Biochemist: How does a small helical protein grip a patch where exposed greasy side chains sit among acidic and basic ones? It has to cover the former without stranding the charges. Our target is the 16S rRNA (guanine(966)-N(2))-methyltransferase RsmD from Bacillota.

Target sequence: MRIITGIAKNKPLKSLEGESVRPTTSRVKEAIFSAIQFDILERRVLDLFAGTGQLGLEAMSRGAKSCVFVDESRMAAEVIRQNIRDTGLIDNTRVVNTSAQEYLKRCDNTYDLVFIDPPYNMNVINDILCLLKNVLSDDAIVVCEHSSEISLEESVSDLELYRVYRYGITSVSIYKKGDV

Starting minibinder: MTRLEYIKAFLEELLRKYAEGEMSRENARRTYDAIRRLERKGFDQEEKFREFIRDIRDYLEDYERNR

Folding the sequences together gives this model.
């Protein structure tokens, strides 16, 4: 897999070994970034189930301000660090080897763009959306990748479902804060 | 390419698409909102970049006024 565009365009990314992690396809990744292309510049990014870091690194390549990569797998954390080095997207990136839930409960920073792409067969997205309540800026967007067989809630906490995009068996749901 | 060079090139391409009729009304508004976010976060500290952002905003505001 490779960075699609931006500062690190075409830089290769190392993959995780084994088949326990469902990778986002190039097609789905292109679709996500086409949908959010106007919402990346100078954003503070949180990649909560980062895997190889491909979503967070693509955002950094496209002019995001910063990215925190969270993954509970030590192997994934090492791959993310290697990919940061290989892409040269070193400034304002940090890798945290912990669960998404543990990170969010202790987080004292705010974020403008959040990716939620948990391993398939994990129905955790709703719990994560609730935990985001105190870590999002007012104009934040939250991007959830999930199976098309699952319909996410239209409202969770102070988040409202803004768009759903279907790409075969994979769907992308985008949440924004309501006007409060 | 630096991050600022990328941002400038990206915004220039968006303005070109808008001028050529290759951008939907929804995407023109999203571009305007993105420019406003850059100003609120203090991104526009360099004078040339500030002038560019202002020109894009003025262009988009004229479009909305004439819709």
């Amino acid at each position: 897999m490779r960075i699609i565009t931006g500062i690190a365009k075409n830089k290769p990314l190392k993959s995780l070994e084994g088949e326990s992690v469902r990778p986002t396809t190039s097609r789905v990744k292109e679709a996500i970034f086409s949908a959010i292309q106007f919402d990346i510049l100078e954003r503070r990014v949180l990649d909560l189930f980062a895997g190889t870091g491909q979503l967070g690194l693509e955002a950094m390549s496209r002019g995001a301000k910063s990215c925190v990569f969270v993954d509970e797998s030590r192997m994934a954390a090492e791959v993310i660090r290697q990919n940061i080095r290989d892409t040269g997207l070193i400034d304002n990136t940090r890798v945290v080897n912990t669960s998404a839930q543990e990170y969010l409960k202790r987080c004292d920073n705010t974020y403008d763009l959040v990716f939620i792409d948990p391993p398939y067969n994990m129905n955790v997205i709703n719990d994560i959306l609730c935990l985001l309540k105190n870590v999002l800026s007012d104009d934040a967007i939250v991007v959830c990748e999930h199976s098309s067989e699952i319909s996410l809630e239209e409202s969770v906490s102070d988040l409202e479902l803004y768009r759903v995009y279907r790409y075969g068996i994979t769907s992308v749901s985008i949440y924004k804060k309501g006007d409060v | 390419m630096t991050r600022l060079e990328y941002i400038k090139a990206f915004l220039e391409e968006l303005l070109r698409k808008y001028a050529e009729g290759e951008m939907s009304r929804e995407n023109a508004r999203r571009t305007y909102d993105a420019i406003r976010r850059l100003e609120r976060k203090g991104f526009d500290q360099e004078e040339k970049f500030r002038e560019f952002i202002r020109d894009i905003r003025d262009y988009l505001e004229d479009y909305e006024r004439n819709r």

Structural biologist: Every structure here, and every gain, loss or tie, comes from computation rather than measurement. The binder's first two helices lie across target F38 and L41, which are flanked by D39, E42 and R43. Each step is compared with the parent, the best design up to that point.

Biochemist: Rate R3E+F10Y: is it predicted to help, hurt or be neutral?

Structural biologist: It hurts, and the model cannot place the variant reliably. In the parent's first helix, R3 forms a salt bridge with target E42 and F10 rests on target L41. Glutamate could repel E42, and tyrosine brings a hydroxyl to a greasy contact, but either might be responsible.

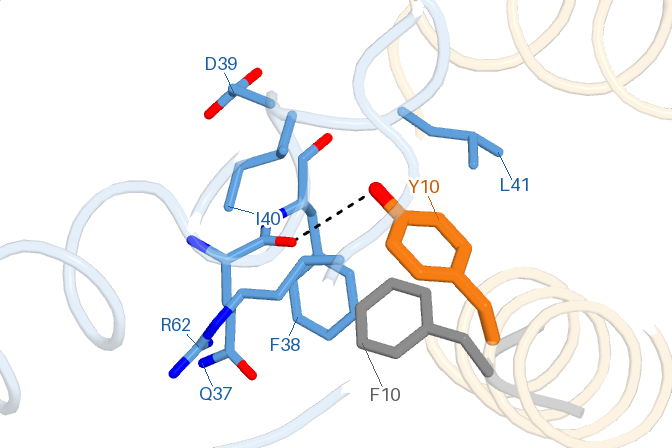
F10Y near target F38, L41 and R62, with the old side chain gray, the new one orange and target residues blue. Throughout, dashed lines are the polar contacts of just the one model drawn; some don't hold up in repeat predictions, and the text doesn't count them.

Biochemist: Is predicted binding preserved, improved or reduced following I7R?

Structural biologist: Reduced, with no dependable placement. Binder I7 lies against target L41, and a long, charged side chain is probably a poor cover for that leucine, even with the acidic E42 nearby.

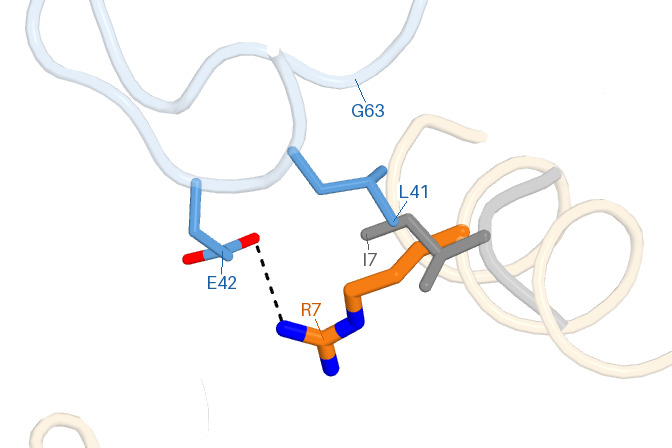
I7R with target L41, E42 and G63.

Biochemist: Hypothetically, would R37S make the binder better or worse?

Structural biologist: Neither, by the prediction, so the parent stays. In the second helix, R37 pairs with target D39 and hydrogen-bonds to the F38 backbone, but also sits near the positive R43. Serine hydrogen-bonds to target E42 instead, while binder R30 shifts from A35 and F38 toward D39 and R43. The gains and losses may cancel.

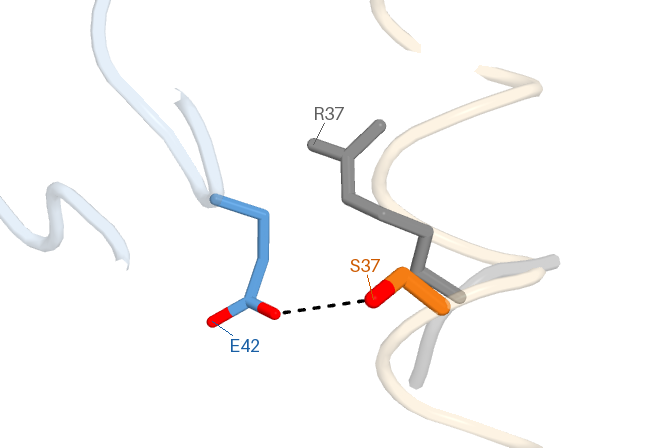
R37S with target E42, the old binder laid onto the new pose.

Biochemist: How does L14I rate in the model?

Structural biologist: Neutral, and it is not kept. Both isomers touch target F38 from the first helix. Binder F10 gains contact with that ring, among other small additions, while R30 loses its salt bridge to target D39.

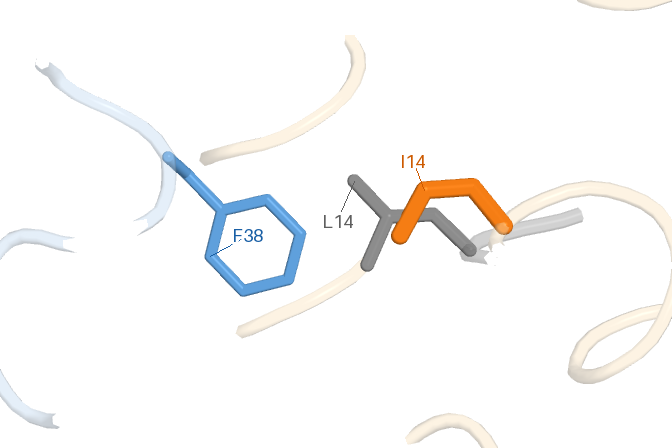
L14I beside target F38.

Biochemist: What happens to predicted binding following R37K+L38H?

Structural biologist: It is reduced, and the arrangement becomes uncertain. Lysine keeps the charge near target R43 but has less hydrogen-bonding reach than arginine. Histidine puts a polar ring where binder L38 meets target L41 and E42. This step cannot separate the two.

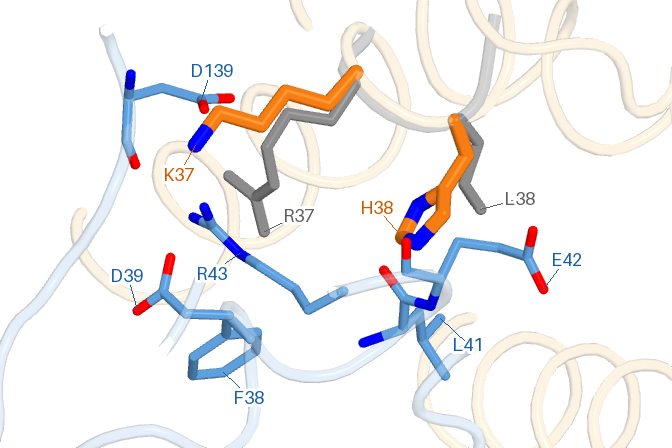
R37K+L38H laid onto the parent's pose, with target D39, L41, E42 and R43.

Biochemist: Would T31I+R37Y be expected to make it worse or better?

Structural biologist: Better, and this becomes the parent. In the second helix, T31 only grazes target F38, whereas isoleucine settles against it. Y37 gives up the D39 salt bridge, lies along target R43 and D139, and hydrogen-bonds to D112. Added nonpolar contact and relief of charge repulsion could both contribute.

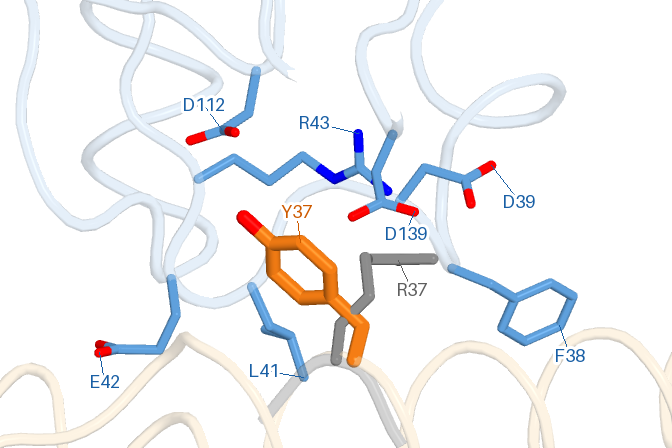
R37Y among target D39, R43, D112 and D139.

Biochemist: Rate the predicted effect of Y37R, with I31 left in place.

Structural biologist: It hurts. Arginine recovers the salt bridge to target D39, but loses the D112 hydrogen bond and again puts positive charge beside R43. This isolates a benefit from tyrosine, though it does not show what I31 adds.

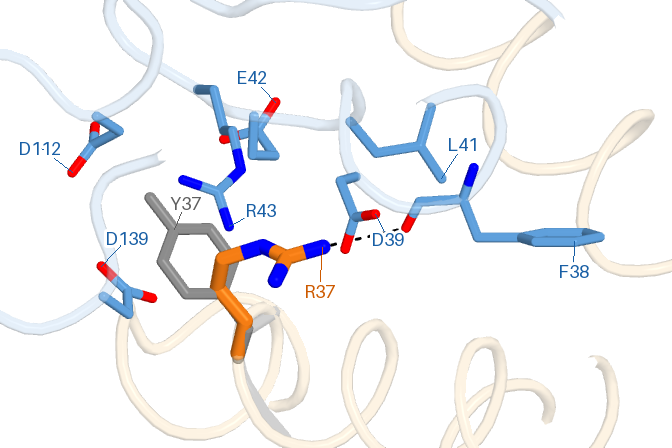
Y37R among target D39, R43, D112 and D139.

Biochemist: Is modelled binding preserved, improved or reduced with Y6F+L38Y?

Structural biologist: Greatly reduced, with no trustworthy docking. Binder Y6, in the first helix, lies over target G6, I7, R62 and G63, and phenylalanine removes its hydroxyl. Tyrosine at 38 may crowd target L41 and E42. I cannot assign the loss to either alone.

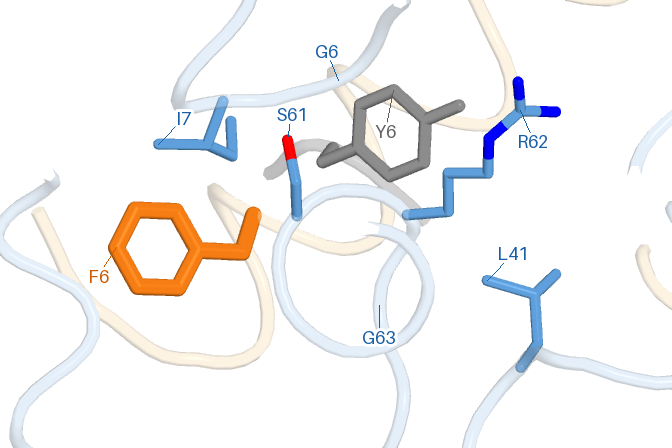
Y6F with target G6, I7, R62 and G63.

Biochemist: Hypothetically, is R30I+Y37K better or worse?

Structural biologist: Far worse in the prediction, which settles on no clear complex. Binder R30 hydrogen-bonds to the backbone of target A35, leans on F38 and pairs with D39, and isoleucine can supply neither polar interaction. Lysine also removes the tyrosine ring and restores a charge near target R43.

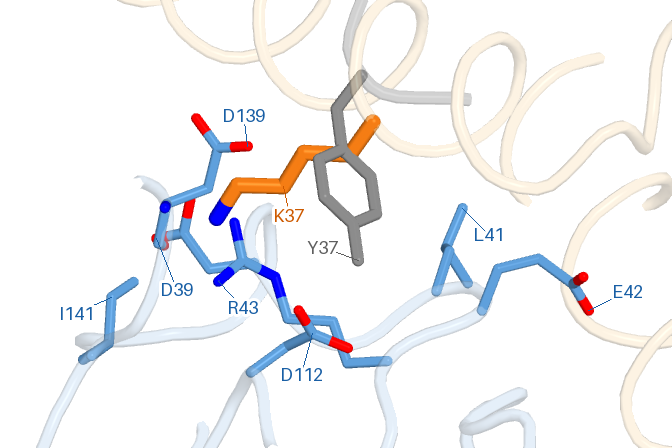
Y37K laid onto the parent's pose, with target D39, R43, D112 and D139.

Biochemist: Does the model have Y6E+I7F helping, hurting or neutral?

Structural biologist: Hurting badly, and the binder's position is unresolved. Glutamate replaces the broad ring over target G6, I7 and R62 with a smaller, charged group. Phenylalanine stays hydrophobic, but may be too bulky where binder I7 meets target L41 and E42.

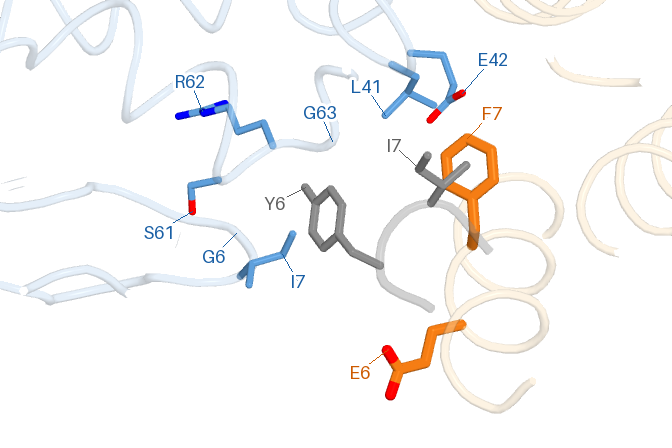
Y6E+I7F laid onto the parent's pose, with target G6, I7, L41, E42 and R62.

Biochemist: Following R3L+E26T, is predicted binding preserved, improved or reduced?

Structural biologist: Reduced, and the binder sits differently. The parent's R3 pairs with target E42, and its E26, in the second helix, with target R163. L3 touches target I7 and R62 instead, while T26 finds no lasting partner. Those salt bridges may together help orient the binder.

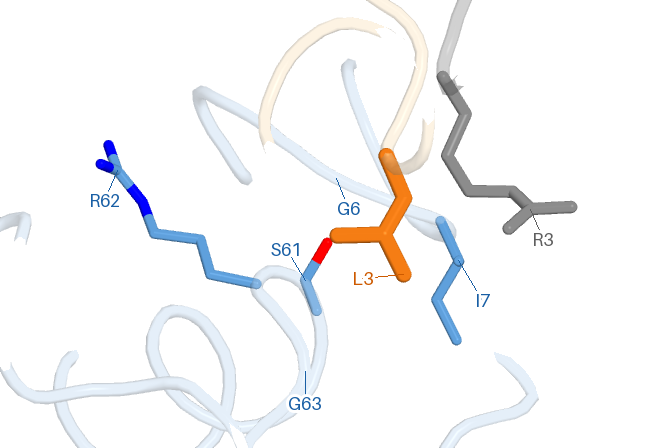
R3L with target I7, R62 and G63, the old binder laid onto the new pose.

Biochemist: Would L11K be expected to make it better or worse?

Structural biologist: Much worse, with no reliable fit. L11 sits a helical turn beyond binder I7 and also touches target L41. As with I7R, a charge beside that leucine is probably costly, and it may disturb the binder's own packing too.

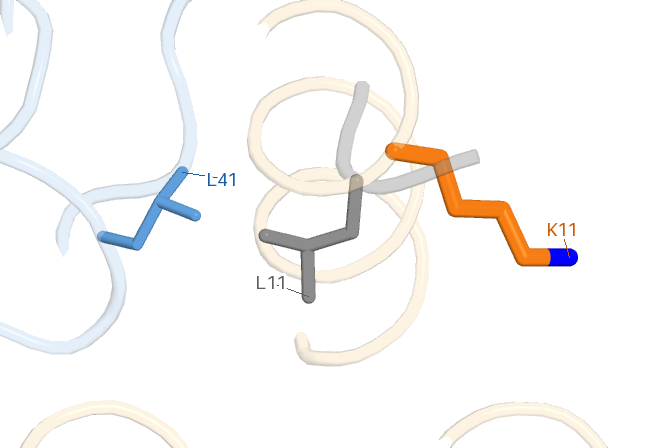
L11K laid onto the parent's pose beside target L41.

Biochemist: Rate L14N as the model sees it.

Structural biologist: It helps, and is carried forward. Asparagine only brushes target F38, where leucine made firmer contact. Binder F10 now reaches F38 and Y37 reaches E42, but L11 leaves L41 and Y37 leaves D139. These contacts do not clearly explain the gain, especially since F10 also reaches F38 in the neutral L14I.

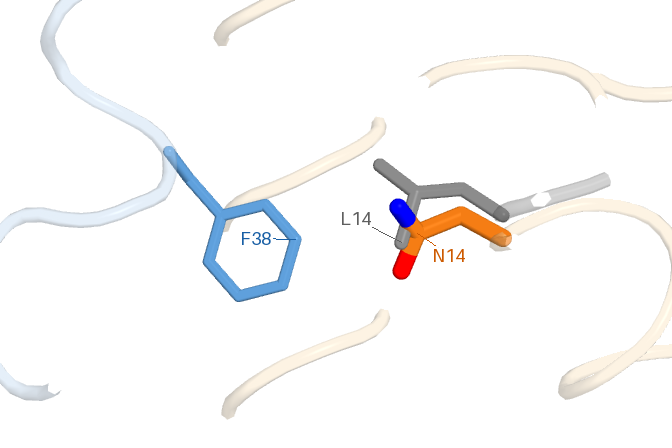
L14N beside target F38.

Biochemist: Is predicted binding preserved, improved or reduced by I7L?

Structural biologist: Sharply reduced. Leucine still touches target L41 but no longer E42, and binder Y37 loses its E42 contact too. Since the two isomers are similarly greasy, I infer that isoleucine's shape, branched next to the backbone, matters here.

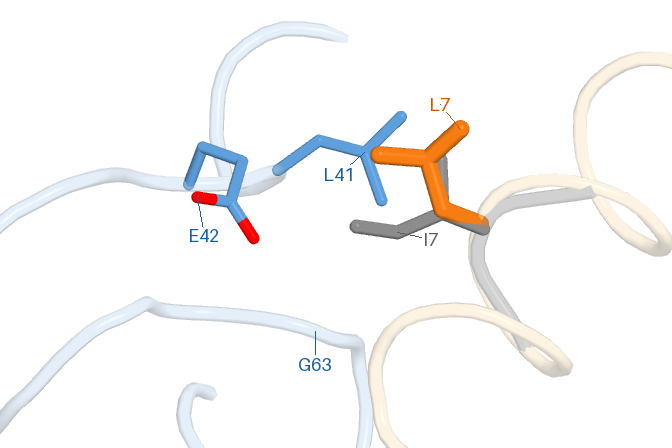
I7L with target L41, E42 and G63.

Biochemist: Hypothetically, would Y37R be better or worse now that N14 is present?

Structural biologist: The prediction is worse. Arginine hydrogen-bonds to the backbone of target F38, but gives up tyrosine's contact with E42 and its bond to D112. It again stands near target R43, consistent with an uncharged ring suiting this spot better.

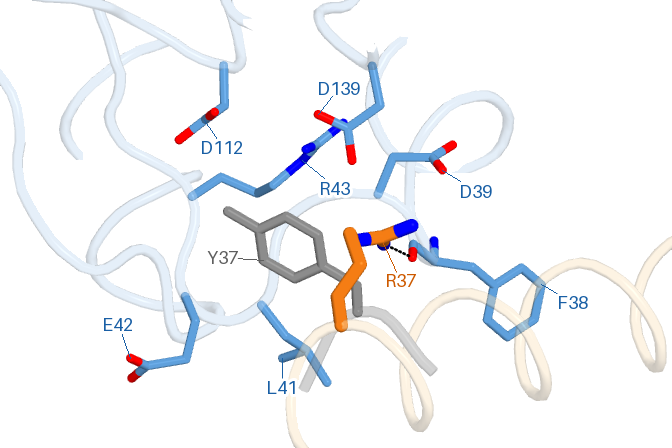
Y37R with target F38, E42, R43 and D112.

Biochemist: What is the predicted rating for N27D+I31L?

Structural biologist: It helps, giving a new parent. Both second-helix positions touch target F38 before and after. Binder N14 and A34 now also lie against that ring, and L11 regains target L41. A snugger fit around F38 is plausible, but neither change can take the credit alone.

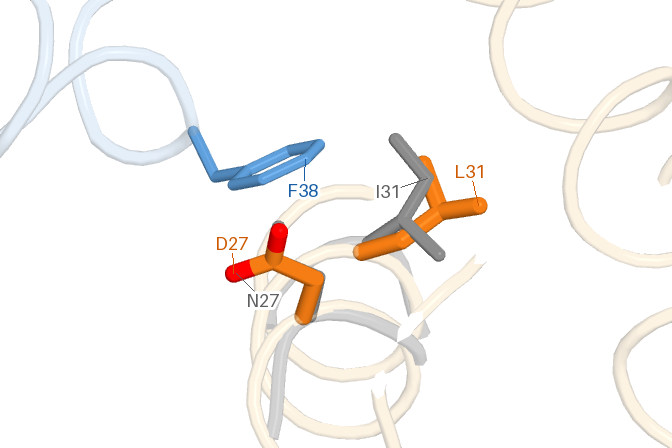
N27D+I31L beside target F38.

Biochemist: And is modelled binding preserved, improved or reduced following A19R+R50D?

Structural biologist: Preserved, so the parent stands. Position 19 in the first helix and position 50 in the third make no persistent target contact before or after, which probably explains why their charges matter little.

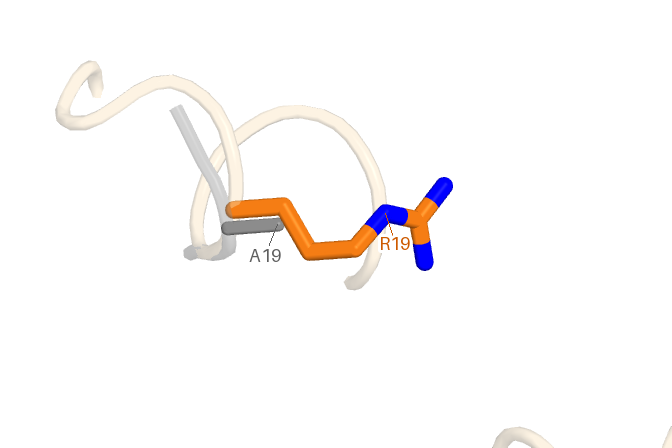
A19R, with no target residue close enough to be drawn.

Biochemist: Which design comes out best overall?

Structural biologist: The one carrying L14N+N27D+T31L+R37Y. It is predicted to bind far better than the start, and its interface is modelled with confidence.

Final sequence: MTRLEYIKAFLEENLRKYAEGEMSREDARRLYDAIRYLERKGFDQEEKFREFIRDIRDYLEDYERNR

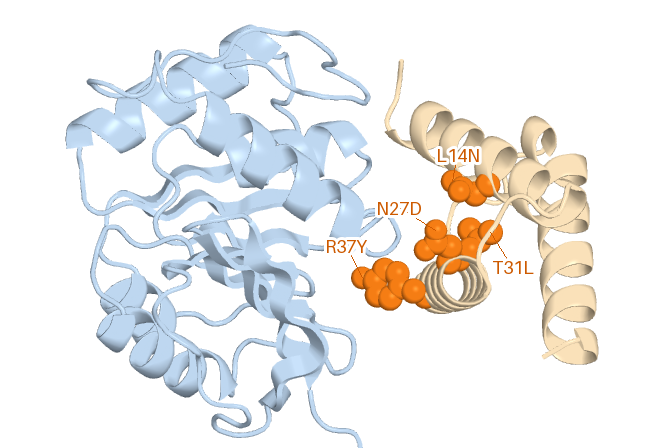
The final complex, with the target pale blue, the binder pale orange and side chains that differ from the start as orange spheres.

Biochemist: So what does this target want from a binder?

Structural biologist: The predictions favor a closely fitted nonpolar cover for target L41, made by binder I7, F10, L11 and L38. They disfavor positive charge at 7 or 11, and even leucine at 7. Target F38 is surrounded by binder F10, N14, D27, R30, L31 and A34, so its rim accepts polar residues as well as greasy ones. At binder position 37, they favor tyrosine over arginine, with the ring along target E42 and R43 and the hydroxyl toward D112.

Around that center, the favored design keeps binder Y6 over target G6, I7 and R62, and R30 bonded to the A35 backbone. Salt bridges link binder R3, E26 and R40 to target E42, R163 and D139, respectively. The individual roles of these outer residues are less certain, since they change only in pairs or, for R40, not at all. The predictions favor matching shape at the center and complementing charge at the edges, while avoiding a like-charged neighbor for target R43.